A lone tryptophan, set in a helix near the start of the chain, was the most distinctive residue of the site on the target, a flagellar protein from Bacillaceae.

Target sequence: MCVWEQFLTVTKELKHTVEQPVTDQNRAGIIADIQKLLAKRDDLLPHLPQPSRSEQELVRAVGNHDLVINQKMEFLFEGLKRDMRNMKKQKKSKQSYTNPYQSISGYDGMYLDHKK

Starting nanobody: QWQLVESGGGLVQAGGSLRLSCTASGRTFDLNNMGWYRQTAGNEREWVAFIKNKGKTKYADSVKGRFTISRDNAKNTVYLQMNSLKPEDTAVYYCARIAFDFGSGDVRFYWGQGTPVTVSS

Predicted starting complex, target first:
Amino acid sequence: MCVWEQFLTVTKELKHTVEQPVTDQNRAGIIADIQKLLAKRDDLLPHLPQPSRSEQELVRAVGNHDLVINQKMEFLFEGLKRDMRNMKKQKKSKQSYTNPYQSISGYDGMYLDHKK
Amino acid sequence: QWQLVESGGGLVQAGGSLRLSCTASGRTFDLNNMGWYRQTAGNEREWVAFIKNKGKTKYADSVKGRFTISRDNAKNTVYLQMNSLKPEDTAVYYCARIAFDFGSGDVRFYWGQGTPVTVSS
Repeated sequence: MCVWEQFLTVTKELKHTVEQPVTDQNRAGIIADIQKLLAKRDDLLPHLPQPSRSEQELVRAVGNHDLVINQKMEFLFEGLKRDMRNMKKQKKSKQSYTNPYQSISGYDGMYLDHKK
Repeated sequence: QWQLVESGGGLVQAGGSLRLSCTASGRTFDLNNMGWYRQTAGNEREWVAFIKNKGKTKYADSVKGRFTISRDNAKNTVYLQMNSLKPEDTAVYYCARIAFDFGSGDVRFYWGQGTPVTVSS
């Protein structure tokens, strides 16, 4: 499997993971899966070759998935902010509550330089 | 035209240090992922270090703990601090920029001319 195909496969898996409805029961598992998949993408990123003509559809698919992933990650992060505020009102702040999205809050997709 | 220009290479004794610089002329790269690669005679270029536009870094296993990549986006410059150099680090070092264009689906590596590093025993 070429590196672009591997990258698309991981990207699709990440998209499906972020699209799952988050519940109290699955939150930790979803966060762990996101962390693992982001790490896999980071491992592949420096090895991506110039795509061949036949690979351009794969690259476009990666880009389209990445847009959805970014949107869903933003929703997850905003939900966390609200949950942390509510927990402070209920005096749960003494537990040294760790931001469960901390490891993924710095997510940045593949960027394009649109210089002409 | 915009270009990547590497500098800071040279001859150094084993155990020594060098700091490589890569400066983009003509355009900013604050939205770009940047990397360092190296090449020895007769071999393909190998990845050394990578830095994302927000500052996250990754390193090849062969250089972890010895090399540090950093960036100064205000100066359009990426650095590679190389410590505890070994003869096997001898190579031409290249700076690279990856541009991914969702509109066209194109990914391009933009390379500098390279800066030679020789580590003598």

Every structure and binding effect described here was computed, not measured. Residues are numbered sequentially along each chain, without an antibody scheme. All swaps were made in the nanobody, each variant building on the best so far, the working design.

The first variant put threonine in place of Lys52 in CDR2, whose contacts were unknown because the starting design could not be placed reliably. Predicted affinity fell, and lysine stayed. The variant's placement was also uncertain, leaving no structural explanation.

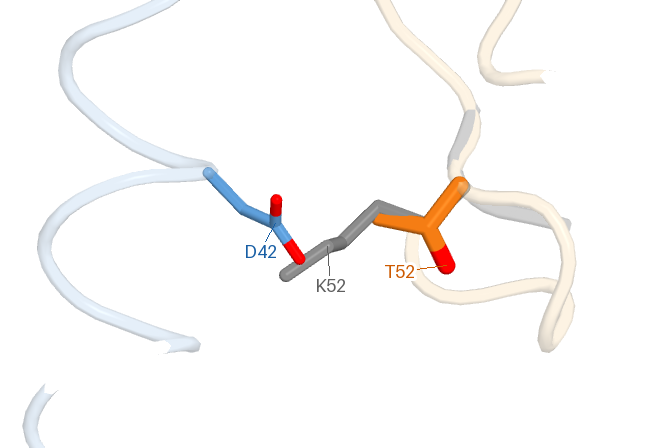
Threonine (orange) in place of Lys52 (gray), with target Asp42 (blue) and the old binder laid onto the new pose. Throughout, dashed lines are the polar contacts of just the one model drawn; the text counts only contacts that most of the models share.

Next came histidine in place of Asn33 in CDR1, likewise without known contacts. Predicted affinity rose, and the swap was kept. The nanobody now took a defined position, with His33 against target Leu45, suggesting that the ring offered the leucine a better packing surface.

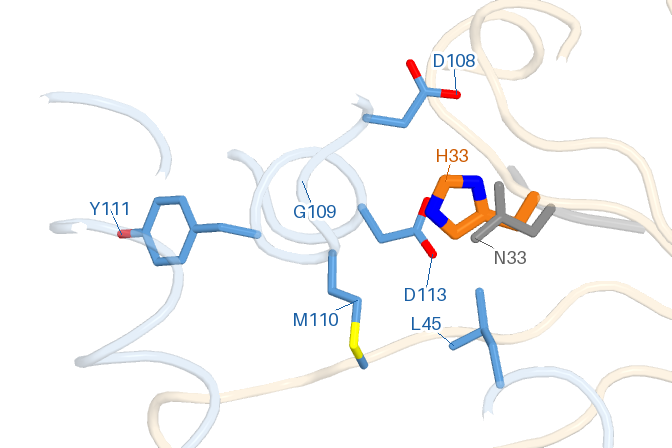
Histidine in place of Asn33, with target Leu45, Met110 and Tyr111.

Serine was tried in place of Asn53, a CDR2 residue that grazed target Asp108. Predicted affinity held level, so asparagine remained. Serine only brushed target Asp108 and Met110, probably too lightly to matter.

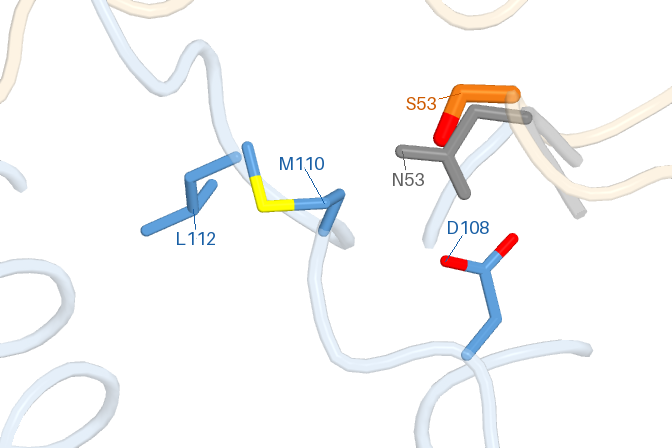
Serine in place of Asn53, with target Asp108, Met110 and Leu112.

In CDR3, tryptophan went in place of Phe109, which had skimmed target Leu48 and Gln50. A rise in predicted affinity brought it into the working design. Trp109 hydrogen-bonded to the backbone of target Leu48, which a phenylalanine ring cannot do. That may have outweighed a lost backbone bond between binder Gly103 and target Arg60.

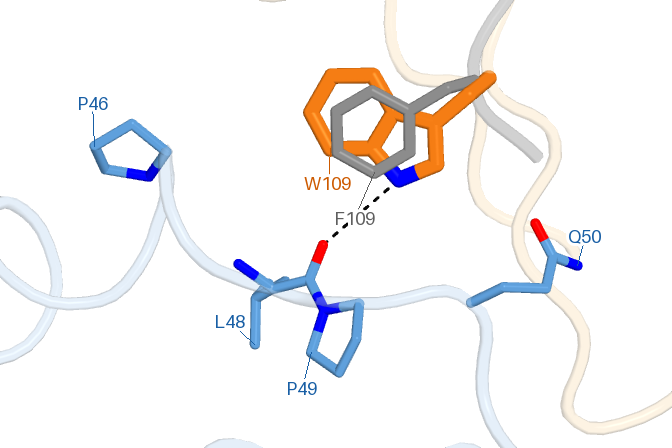
Tryptophan in place of Phe109, with target Pro46, Leu48, Pro49 and Gln50.

One variant combined tyrosine in place of Lys52, tyrosine in place of Phe100 and tryptophan in place of Phe102. The lysine had formed a salt bridge with target Asp42, while the CDR3 phenylalanines covered target residues including Trp4, Leu45, Leu48, Val59 and Leu112. Predicted affinity fell steeply, and the set was dropped. No reliable pose remained; the larger rings may not have fitted, though none could be blamed individually.

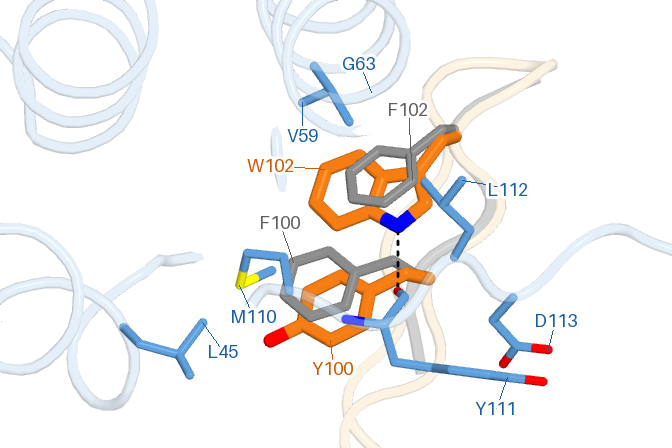
Tyrosine in place of Phe100 and tryptophan in place of Phe102, with target Leu45, Val59 and Leu112.

Arginine in place of Lys56 altered another CDR2 salt bridge to target Asp42. Predicted affinity scarcely moved, and lysine stayed. Arginine preserved the bridge and rested on target Tyr107, but gains and losses elsewhere, including the loss of binder Trp109's hydrogen bond, may have cancelled out.

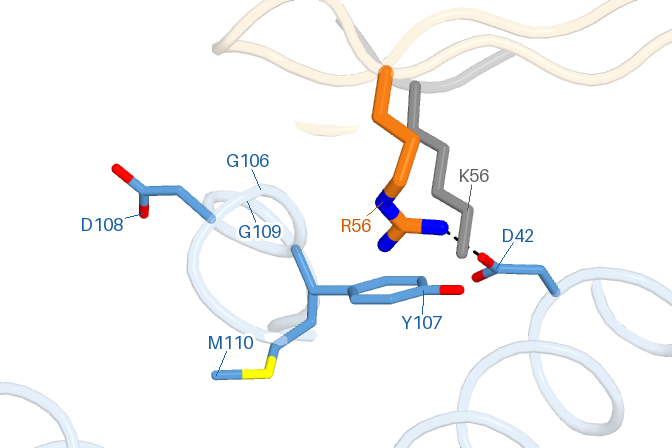
Arginine in place of Lys56, with target Asp42, Gly106 and Tyr107.

Glutamine then went in place of Trp109, the hydrogen-bond partner of target Leu48. With predicted affinity about the same, the working design kept tryptophan. Glutamine bonded to the target backbone at Leu48 and Gln50 and lay against Pro49, suggesting that a hydrogen-bond donor mattered more here than an aromatic ring.

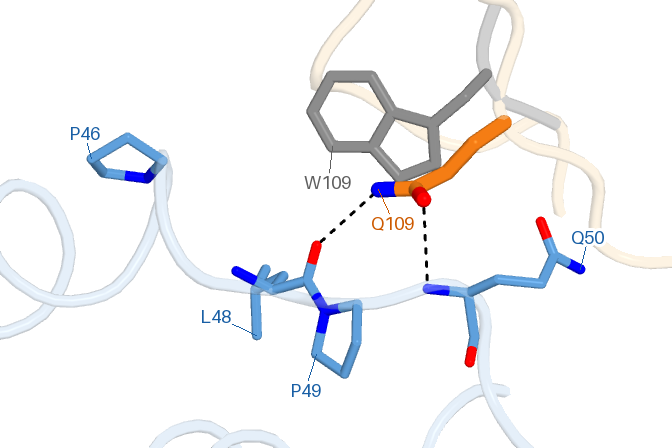
Glutamine in place of Trp109, with target Leu48, Pro49 and Gln50.

Histidine was tested in place of Lys52, which had touched target Asp108 as well as pairing with Asp42. Predicted affinity fell sharply, and the swap was discarded. Histidine met target Tyr111 instead, and binder Phe100 and Phe102 both lost target Met110. A rigid ring here may have disturbed nearby packing, beyond any cost of losing the charge.

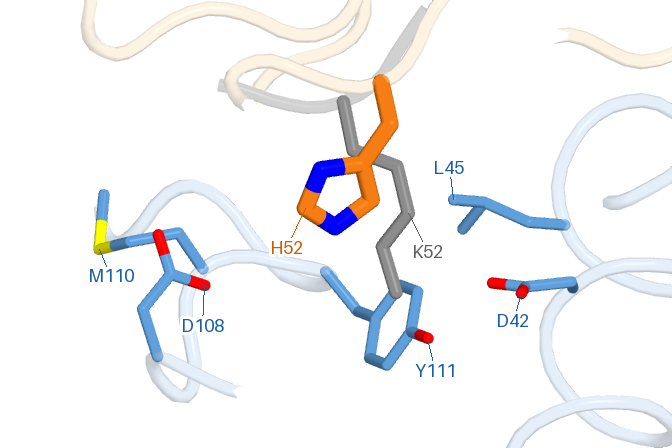
Histidine in place of Lys52, with target Asp42, Asp108 and Tyr111.

Phenylalanine in place of Asp101 changed a CDR3 residue that rested against target His114. Predicted affinity fell, so aspartate remained. The ring found no lasting partner, the pose shifted, and binder Arg97 lost its salt bridge to target Asp113. Aspartate may have helped hold the loop in position.

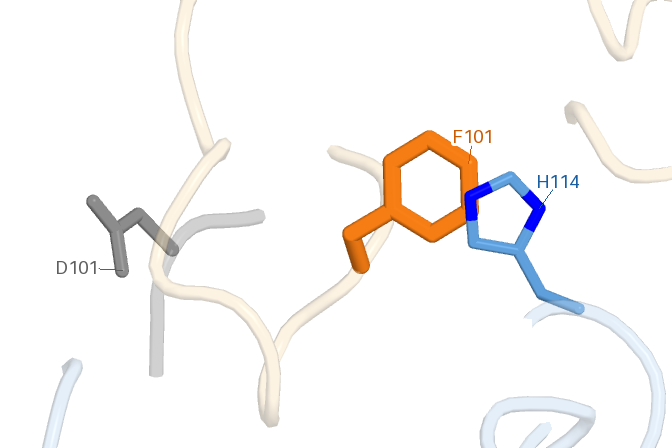
Phenylalanine in place of Asp101, with target His114 and the old binder laid onto the new pose.

The next variant carried glutamine in place of Asn32, tyrosine in place of Phe50 and lysine in place of Arg108. Phe50, in CDR2, had covered target Leu45 and Pro46; the other two only grazed target Asp113 and Gln50, respectively. A fall in predicted affinity ruled the set out. Tyrosine bonded to the backbone of target Asp42 but left Leu45, and binder Phe102 and Trp109 each lost a contact. Together, those losses plausibly outweighed the new bond.

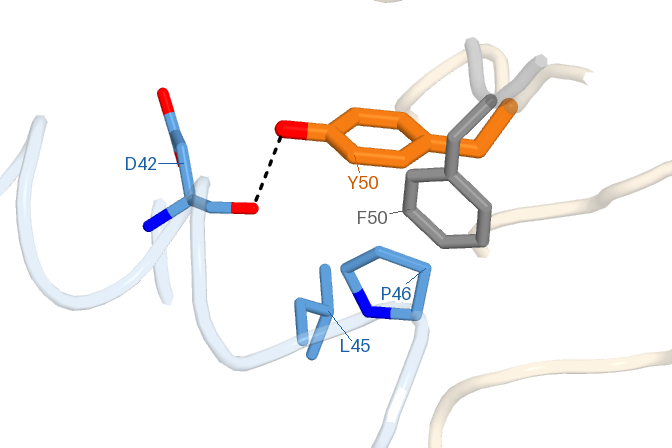
Tyrosine in place of Phe50, with target Asp42, Leu45 and Pro46.

Arginine went in place of Ser104, a CDR3 residue joined to target Arg60 by a backbone hydrogen bond. Predicted affinity rose, and arginine was carried forward. It merely brushed target Gln56 and Arg60, so the contacts did not explain the gain.

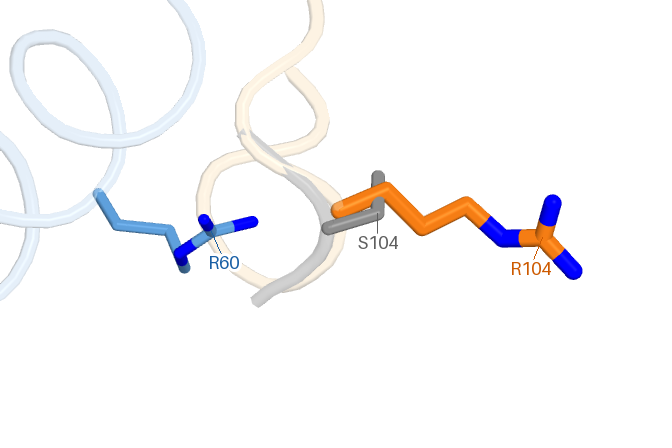
Arginine in place of Ser104, with target Arg60.

Back in CDR2, asparagine was tried in place of Lys54, which leaned on target Asp108. Predicted affinity was essentially unchanged, and the swap was set aside. Asparagine kept that contact and added hydrogen bonds with target Gly106 and Asp108, perhaps only repaying the cost of displacing water.

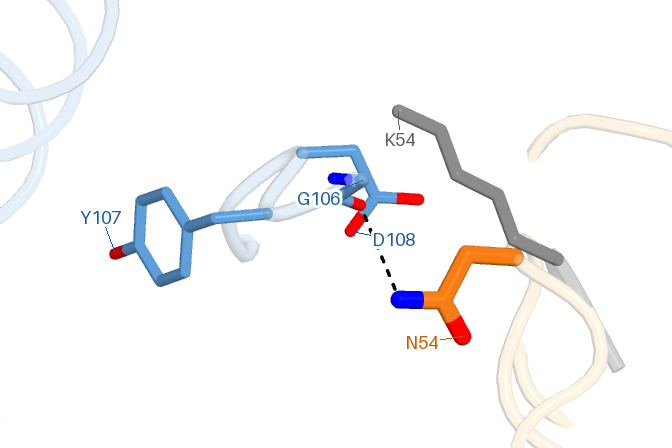
Asparagine in place of Lys54, with target Gly106, Tyr107 and Asp108.

Phenylalanine in place of Leu31 came with isoleucine in place of Phe50 and methionine in place of Phe100. The CDR1 leucine had touched target Tyr111, while the two rings shared target Leu45 and its surroundings. Predicted affinity fell a long way, and none was kept. Binder Phe31 only skimmed target Lys115, and Ile50 and Met100 retained just target Leu45. Reduced hydrophobic coverage was a likely cause, though no swap was isolated.

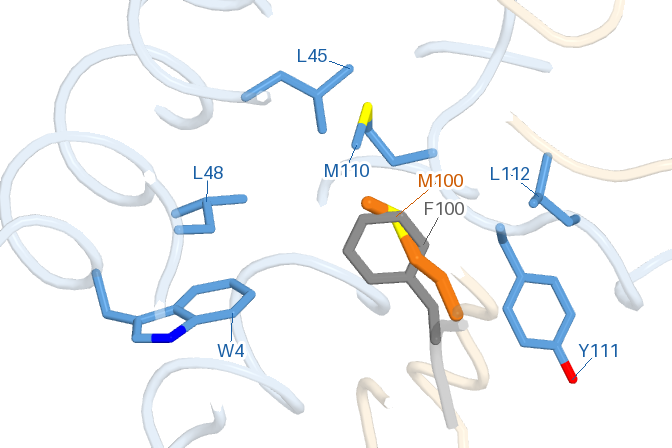
Methionine in place of Phe100, with target Trp4, Leu45, Leu48 and Leu112.

A CDR3 variant had lysine in place of Arg104, alanine in place of Val107 and glutamate in place of Arg108. Valine had sat against target Trp4, whereas the arginines made little or no contact. Predicted affinity fell, leaving the working design as it was. The pose shifted, alanine only grazed target Val59, and neither new charged residue found a steady partner. Losing valine's bulk beside the tryptophan may have contributed.

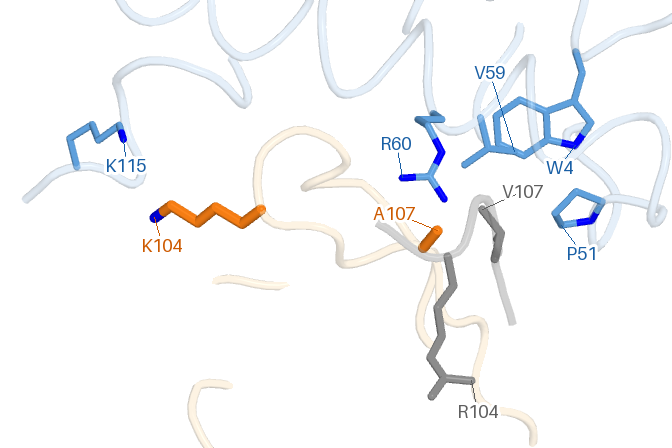
Alanine in place of Val107 and lysine in place of Arg104, with target Trp4, Val59 and Arg60.

Aspartate in place of Asn32 was combined with arginine in place of Lys56 and leucine in place of Ile98. The asparagine had brushed target Tyr111 and Asp113, the lysine paired with target Asp42, and the CDR3 isoleucine touched target Leu48. Predicted affinity rose, and all three entered the working design. Aspartate grazed target His114, arginine kept the salt bridge while bonding to the backbone of target Gly106, and leucine settled on target Leu45. Binder His33 also bonded to the backbone of target Leu112. A closer fit to that loop may have helped, although the arginine alone had earlier made no difference.

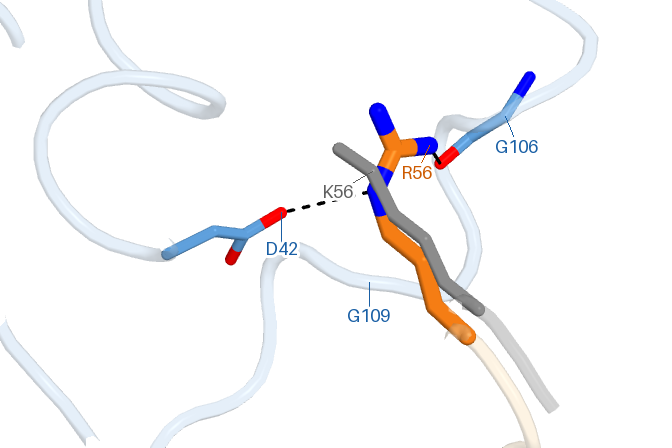
Arginine in place of Lys56, with target Asp42, Gly106 and Gly109.

Another variant put serine in place of Leu31, glutamine in place of Arg56 and asparagine in place of Lys58. The leucine now lacked a steady partner, while the two CDR2 residues formed salt bridges with target Asp42 and Asp43, respectively. Predicted affinity stayed level, and the set was not adopted. Serine brushed target His114 and both bridges disappeared, but asparagine hydrogen-bonded to target Asp43 and the Asp42 backbone, possibly compensating.

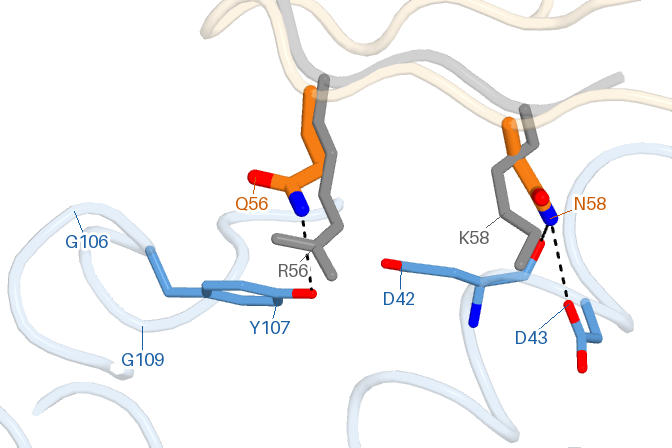
Glutamine in place of Arg56 and asparagine in place of Lys58, with target Asp42 and Asp43.

Threonine in place of Lys52, serine in place of Asn53 and asparagine in place of Lys54 were then tried together. Lys52 had engaged target Asp42, Leu45 and Gly109, Asn53 had skimmed target Tyr111 and His114, and Lys54 had leaned on target Asp108 and Tyr111. Predicted affinity rose, and the trio was kept. Threonine gave up the salt bridge, serine packed against target His114, and asparagine bonded to the backbone of target Gly106. None had helped singly in earlier designs, so their value probably depended on one another or on intervening swaps.

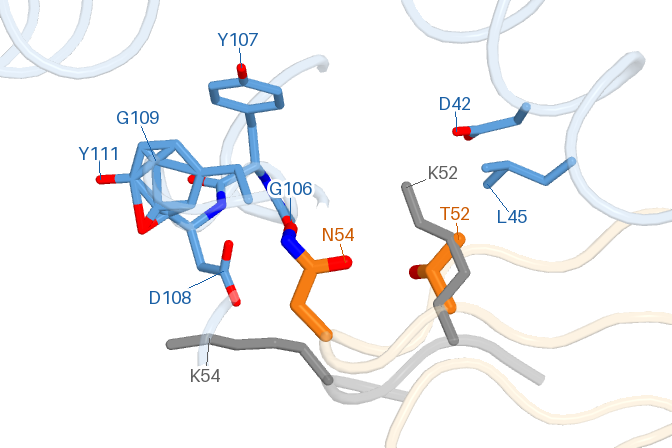
Threonine in place of Lys52 and asparagine in place of Lys54, with target Asp42, Leu45 and Gly106.

That variant was the best overall, with a confidently modelled interface and predicted affinity far above the start.

Final nanobody: QWQLVESGGGLVQAGGSLRLSCTASGRTFDLDHMGWYRQTAGNEREWVAFITSNGRTKYADSVKGRFTISRDNAKNTVYLQMNSLKPEDTAVYYCARLAFDFGRGDVRWYWGQGTPVTVSS

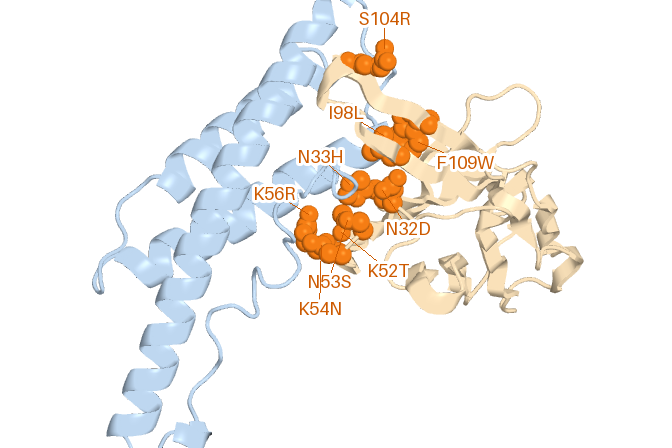
The final complex, with the target pale blue, the binder pale orange and side chains that differ from the start as orange spheres.

Against this target, the predictions favored a hydrophobic core: binder Phe50, Leu98 and Phe100 around target Leu45, Phe102 against target Val59 and Leu112, and Val107 beside target Trp4. Around it, they favored side chains that donate hydrogen bonds to the target's backbone, with binder His33 reaching target Leu112, Asn54 reaching target Gly106, and tryptophan or glutamine at binder position 109 reaching target Leu48. Target Asp42 and Asp43 accepted either basic or neutral polar partners at binder positions 56 and 58, and arginine was preferred at binder position 104 for unclear reasons.

The predictions argued against rings at binder positions 52 and 101, and against combinations that replaced the core phenylalanines or shrank Val107. Small polar residues at binder positions 52 to 54 were favored only as a group, once the rest of the interface was in place.